Side-chain requirements of a nanobody against the bleomycin resistance protein

A surface that mixes aromatic rings with exposed polar groups asks two things of a binder: it must cover the rings with nonpolar side chains, and it must supply hydrogen bonds in place of the water it displaces. The site considered here, on the bacterial bleomycin resistance protein, poses both demands, with tryptophan, phenylalanine and histidine rings spread over strands and loops beside acidic residues.

The target sequence is: MKKVTQHVIPAVRVASYALSRPYYEKLGFRELWTHQFEPGHPVFAAIARGDMQIFLTEHVGDCAFGALVHFYVDDVDAVHAEFVRQGLHVTEPPGNDLGPSVRNMLMVDPDGNRLSFITVTEL

The starting nanobody sequence is: QLQLVESGGGLVQAGGSLRLSCTASGSTYFSGWFRQGPGKEREFVAYISWNSIDIYYADSVKGRFTISRDNAKNTLYLQMNSLKSEDTAVYYCAAPSFYNIPKDVWGKGTRVTVSS

Numbering is sequential along each chain and follows no antibody convention. Each round makes one replacement in the template, meaning the best design so far. All structures, and all gains, losses and neutral effects, are computed estimates rather than measurements.

Round 1. F30L, in the binder's first complementarity-determining region (CDR1), is predicted to impair binding. The phenylalanine lies against target H35, F37, F44 and H59, whereas the leucine variant cannot be placed reliably. In this background, the smaller side chain may cover those rings too poorly. The starting design remains the template.

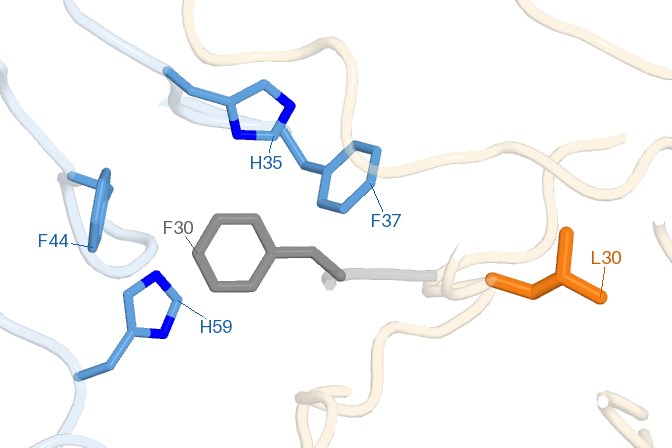
F30L overlaid on the earlier design's pose, with the old side chain in gray, the new one in orange, and target H35, F37, F44 and H59 in blue. Only one of the repeated predictions is pictured each time, with dashes for its possible hydrogen bonds; the discussion ignores those that don't recur across predictions.

Round 2. For D104M, in CDR3, the computed verdict is beneficial. The aspartate's hydrogen bond to target H35 gives way to methionine packing against target F37, suggesting that a flexible nonpolar chain suits this aromatic patch. Elsewhere, binder Y47 shifts from target P42 to H41, binder F30 loses target H35, and binder D54 comes near the like charge of target D62. D104M is carried forward.

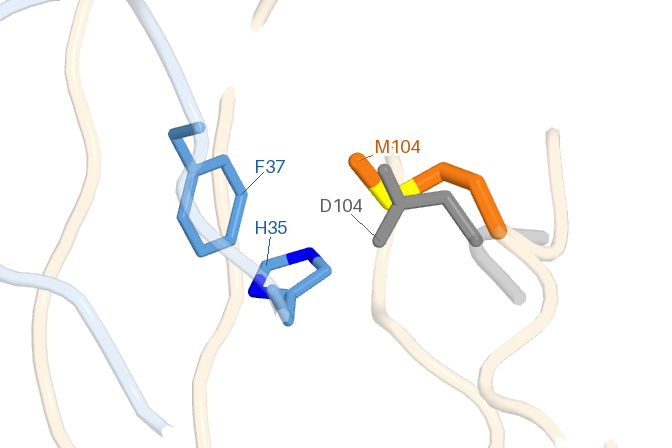
D104M with target H35 and F37.

Round 3. After Y29V, in CDR1, the binder is expected to show a large loss in affinity relative to the template. Tyrosine rests against target F44 and D62 and hydrogen bonds to the latter. Valine keeps no steady contact, presumably for lack of reach, and a new contact between binder M104 and target H35 does not compensate.

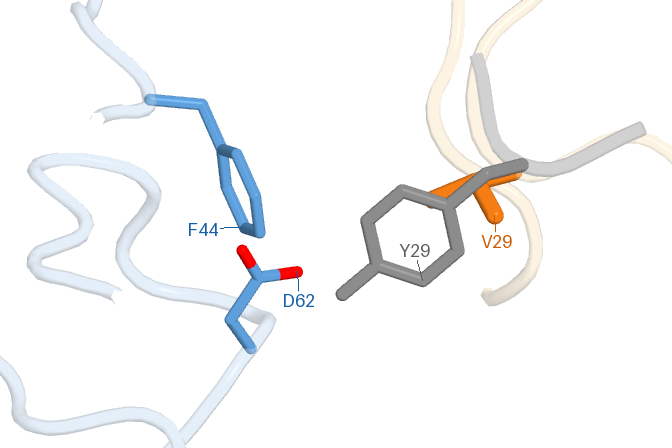
Y29V with target F44 and D62.

Round 4. Y29T is predicted to impair binding severely. No dependable bound arrangement emerges once the tyrosine's contacts with target F44 and D62 are removed. Threonine retains a hydroxyl but holds it close to the backbone, so the position appears to need the length or ring surface that both threonine and valine lack.

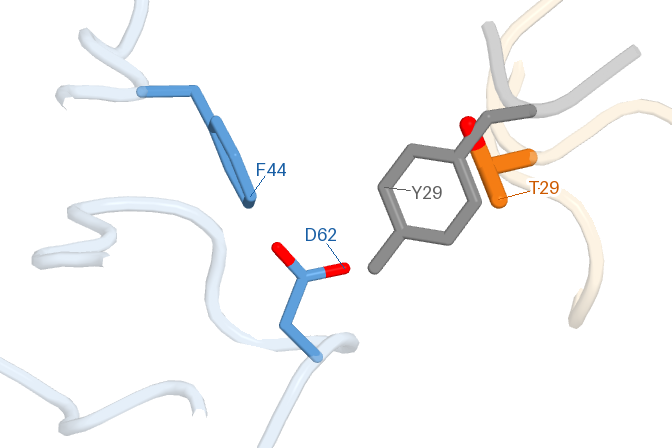
Y29T beside target F44 and D62.

Round 5. The modelled effect of D54R, in CDR2, is strongly detrimental. Aspartate lies against target H59 and hydrogen bonds to the backbone of target V60 and G61. A positive charge might seem attractive so near target D62, yet the variant has no reliable placement. Arginine is probably too long, and its side chain cannot accept hydrogen bonds from the loop.

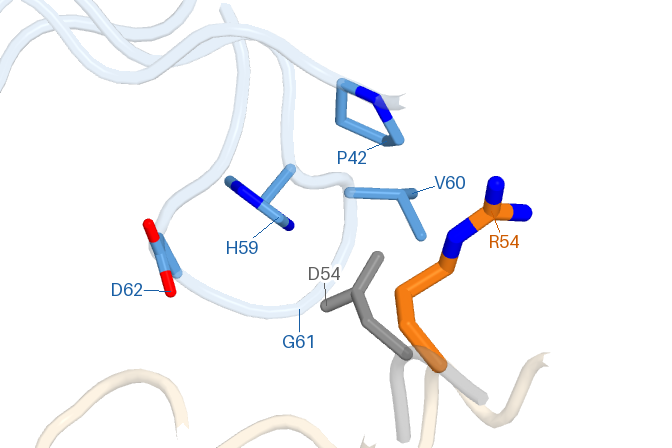
D54R with target P42, H59, V60, G61 and D62.

Round 6. After F30N, the computed affinity falls below that of the template. Asparagine offers a hydrogen bond to target H59 in exchange for packing against target F37, F44 and H59. CDR2 also loosens, as binder I53 loses target G61 and binder D54 loses both H59 and its bond to G61. A polar amide seems a poor substitute for nonpolar surface among these rings.

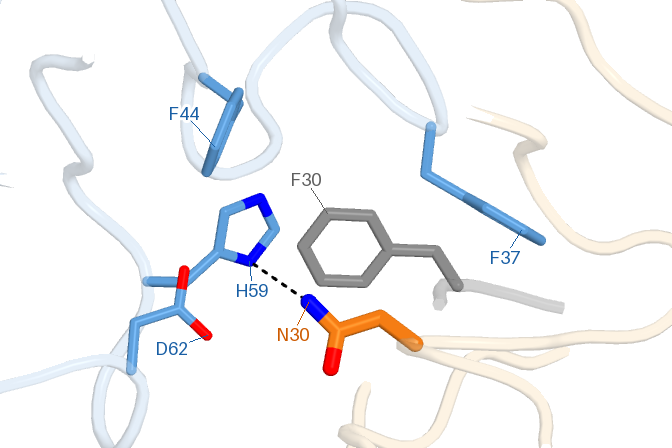
F30N with target F37, F44, H59 and D62.

Round 7. M104P is predicted to weaken binding greatly. The methionine covers target F37, while the proline variant yields no trustworthy complex. Proline has less reach and restricts the backbone, so it may both uncover that ring and distort CDR3. The template keeps M104.

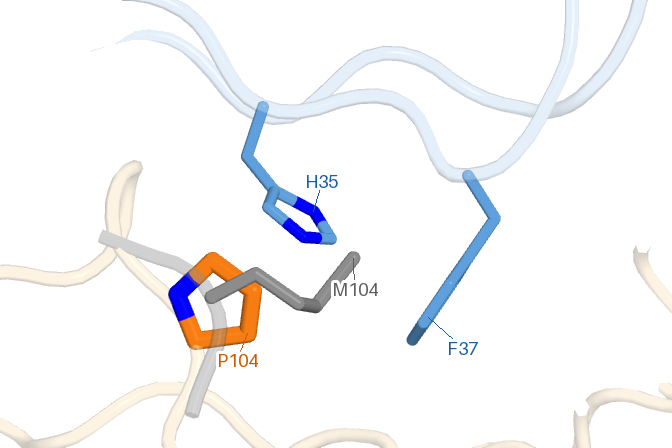
M104P with target H35 and F37.

Round 8. The S31M variant, altered at the end of CDR1, receives a beneficial verdict in the predictions. Serine and methionine each only graze target F37, so the contacts do not explain the gain. S31M joins D104M in the template.

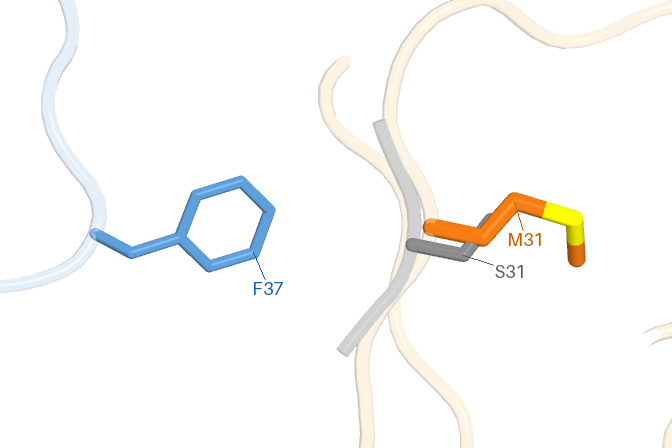
S31M with target F37.

Round 9. After D54Y, the binder is expected to have far less affinity than the template. Its position on the target becomes uncertain without the aspartate's bonds to the backbone of V60 and G61. A bulky ring probably cannot fit where the short carboxylate meets this target loop.

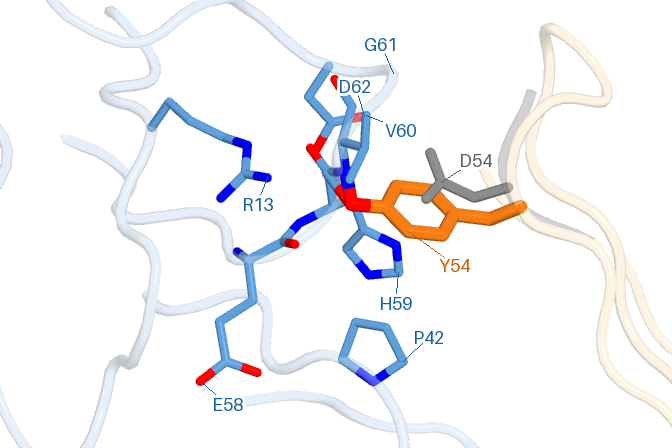
D54Y with target R13, P42 and the stretch from E58 to D62.

Round 10. P102I, in CDR3, is predicted to make little difference to binding. Isoleucine lies against target W33 and H35 just as proline does, suggesting that either nonpolar side chain serves. Binder F98 loses target H35, and the backbone of binder N100 loses its hydrogen bond to target W33, without evident net cost. The template retains proline.

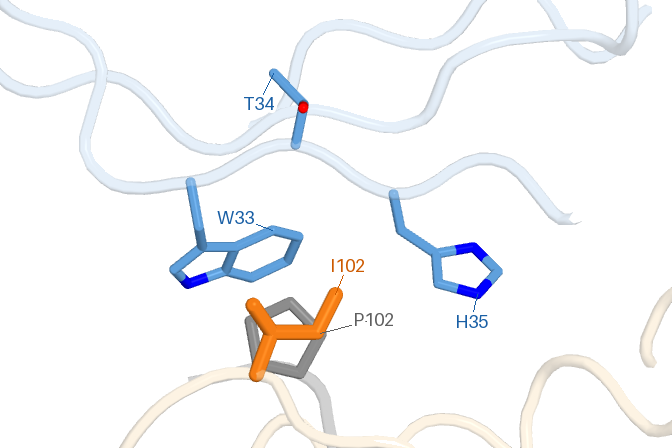
P102I with target W33, T34 and H35.

Round 11. For P96H, early in CDR3, the computed verdict is strongly detrimental. Proline touches target H35 and F37, whereas histidine keeps H35 and adds a hydrogen bond to it but gives up F37. Binder F30, W50 and I101 gain contacts, while binder Y29, Y47 and F98 lose packing against target D62, H41 and W33, respectively. This mixed exchange does not readily explain so large a loss, although proline's rigidity may help shape the loop.

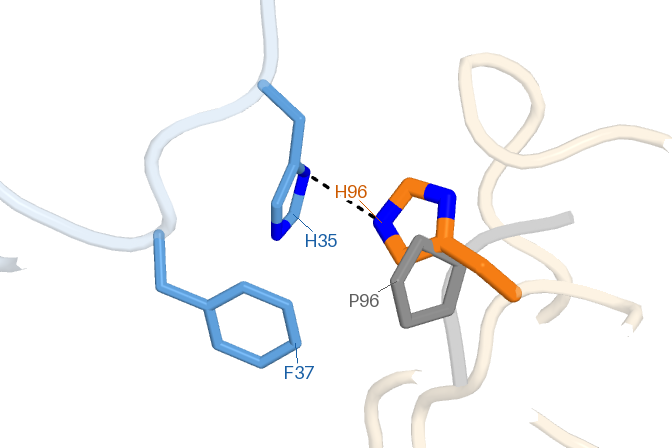
P96H with target H35 and F37.

Round 12. After D54N, the modelled affinity is lower than the template's. The similarly sized amide keeps the contact with target H59 and the bond to the V60 backbone, but loses the bond to G61. Among other shifts, binder Y47 loses packing against target H41 and H59, and binder W50 gains a hydrogen bond to target D62. Removing the like charge near D62 apparently counts for less than a full hold on the loop.

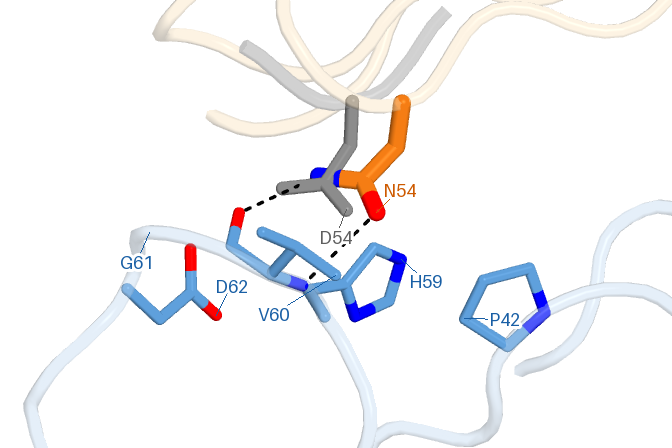
D54N with target P42, H59, V60, G61 and D62.

Round 13. D54S is predicted to impair binding sharply. Serine still touches target H59 and even hydrogen bonds to it, but the bonds to the target backbone at V60 and G61 disappear. Small size and polarity thus seem insufficient unless the side chain reaches those backbone groups.

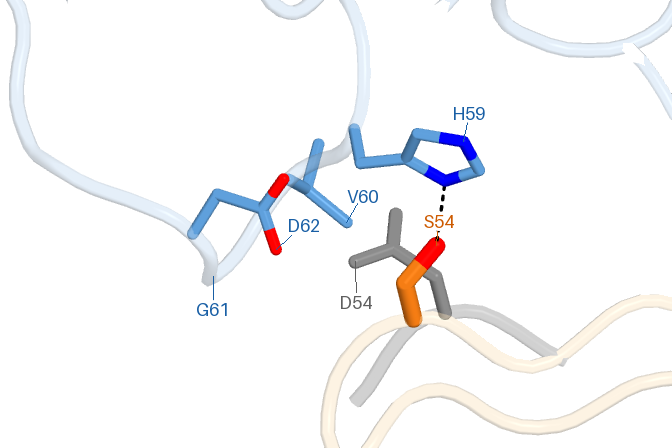
D54S with target H59, V60, G61 and D62.

Round 14. The computed effect of F98R, in CDR3, is highly detrimental. Phenylalanine sits against target W33, H35 and F44, all on strands. Although arginine can stack on aromatic rings, here it finds no lasting contact, which suggests that the patch prefers a nonpolar partner. Binder P96 also loses target F37, while binder I101 gains target W33.

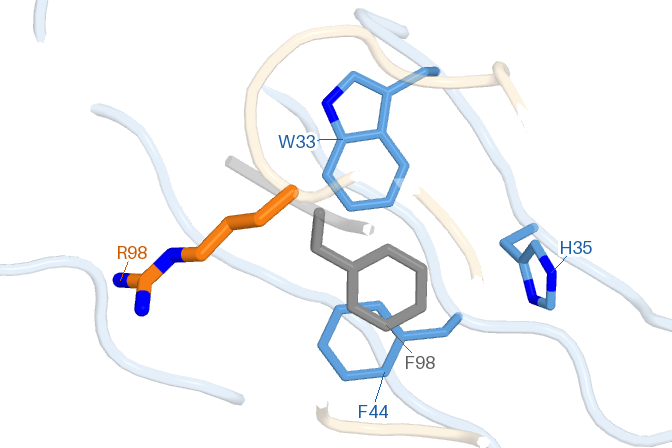
F98R with target W33, H35 and F44.

Round 15. After D54Q, a large drop in affinity from the template is expected. The variant cannot be positioned with confidence, so nothing can be identified that replaces the aspartate's hold on target H59, V60 and G61. Glutamine carries the same amide as asparagine, and its greater penalty points to the extra length as a problem.

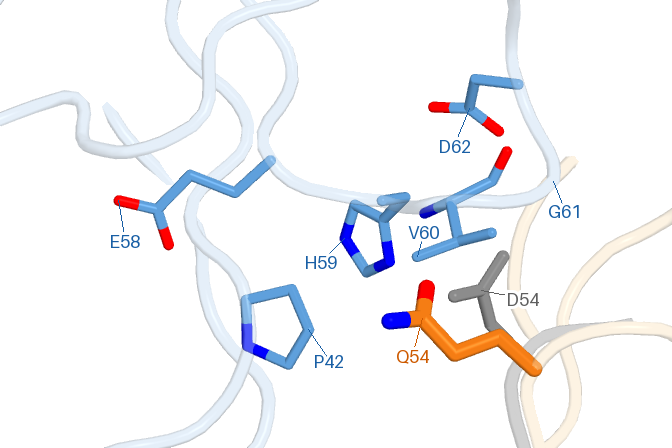
D54Q with target P42 and the stretch from E58 to D62.

Round 16. Y56S, at the far edge of CDR2, is predicted to weaken binding. Tyrosine covers target loop residues H41 and P42, while serine scarcely reaches H41. Binder Y47 picks up P42 but loses its hydrogen bond to target H59, and binder D54 trades its bond to target G61 for one to H59. The ring may therefore help seat its neighbours as well as supply packing.

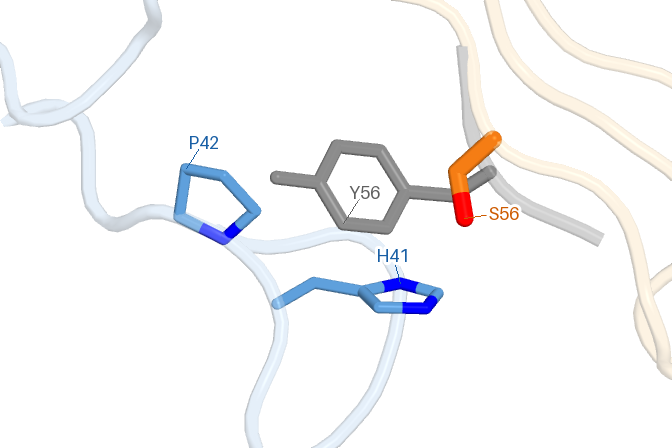
Y56S with target H41 and P42.

Round 17. For F98M, the modelled verdict is inconsequential. Methionine preserves packing against target W33 and F44, though not H35. Taken with the arginine result, this suggests that nonpolar bulk matters more here than aromaticity. The template keeps F98.

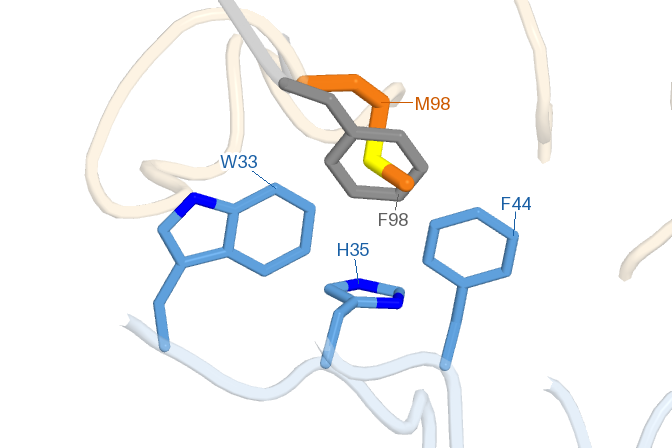
F98M with target W33, H35 and F44.

Round 18. After F30L, now made alongside M31 and M104, the binder is expected to gain affinity over the template. Leucine keeps target F37 and H59 but releases target F44. Hydrogen bonds appear between binder Y29 and target H59 and between binder W50 and target D62, while binder Y47 loses its packing against H59. The smaller side chain may let these neighbours settle differently. The contrast with round 1 implies a dependence on background, although neither methionine can be singled out. F30L is carried forward.

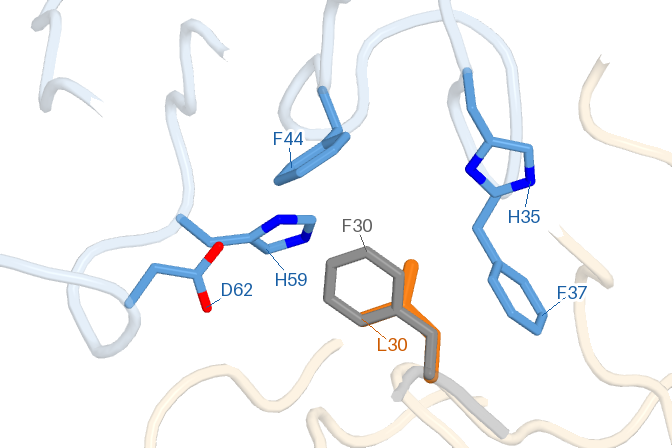
F30L with target H35, F37, F44, H59 and D62.

Round 19. D54L is predicted to impair binding severely, and no reliable complex is obtained. Leucine branches much as aspartate does, but its side chain cannot hydrogen bond to the backbone of target V60 and G61. Shape alone appears inadequate, and D54 stays.

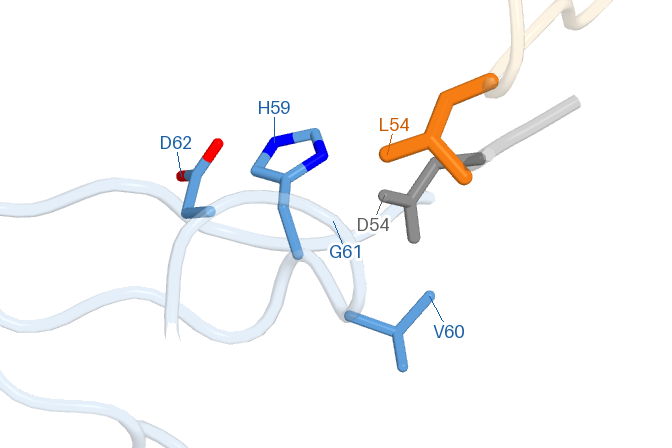
D54L with target H59, V60, G61 and D62.

The best design overall combines F30L, S31M and D104M. It is predicted to bind far better than the starting nanobody, with moderate confidence in the modelled interface.

Its sequence is: QLQLVESGGGLVQAGGSLRLSCTASGSTYLMGWFRQGPGKEREFVAYISWNSIDIYYADSVKGRFTISRDNAKNTLYLQMNSLKSEDTAVYYCAAPSFYNIPKMVWGKGTRVTVSS

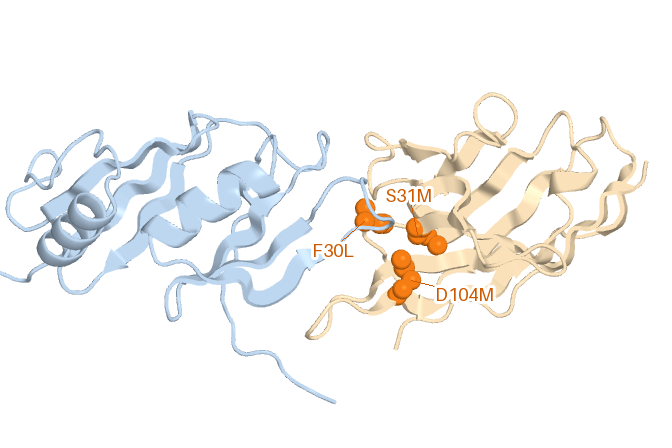
The final complex, with the target in pale blue, the binder in pale orange and the side chains that differ from the start as orange spheres.

Over the target's aromatic surface, the predictions favor broad nonpolar coverage. Target F37 is surrounded by binder L30, F34, F44, Y47, P96 and M104, while target W33 and H35 meet binder F98 and P102. Methionine is tolerated at binder position 98 and isoleucine at 102. Methionine is preferred at 104 and, for reasons the contacts leave open, at 31. Position 30 favors a hydrophobic side chain, with leucine surpassing phenylalanine only in the background carrying both methionines.

At the target's loops, the predictions favor precise reach. Binder Y29 spans target F44, H59 and D62, and binder Y56 covers target H41 and P42. Binder D54 hydrogen bonds to the backbone of target V60 and G61 and is preferred to every alternative tried, despite the nearby negative charge. The changes to avoid in the binder are replacing that aspartate, shortening either tyrosine, putting asparagine at 30 or arginine at 98, exchanging P96 for histidine, and introducing proline at 104.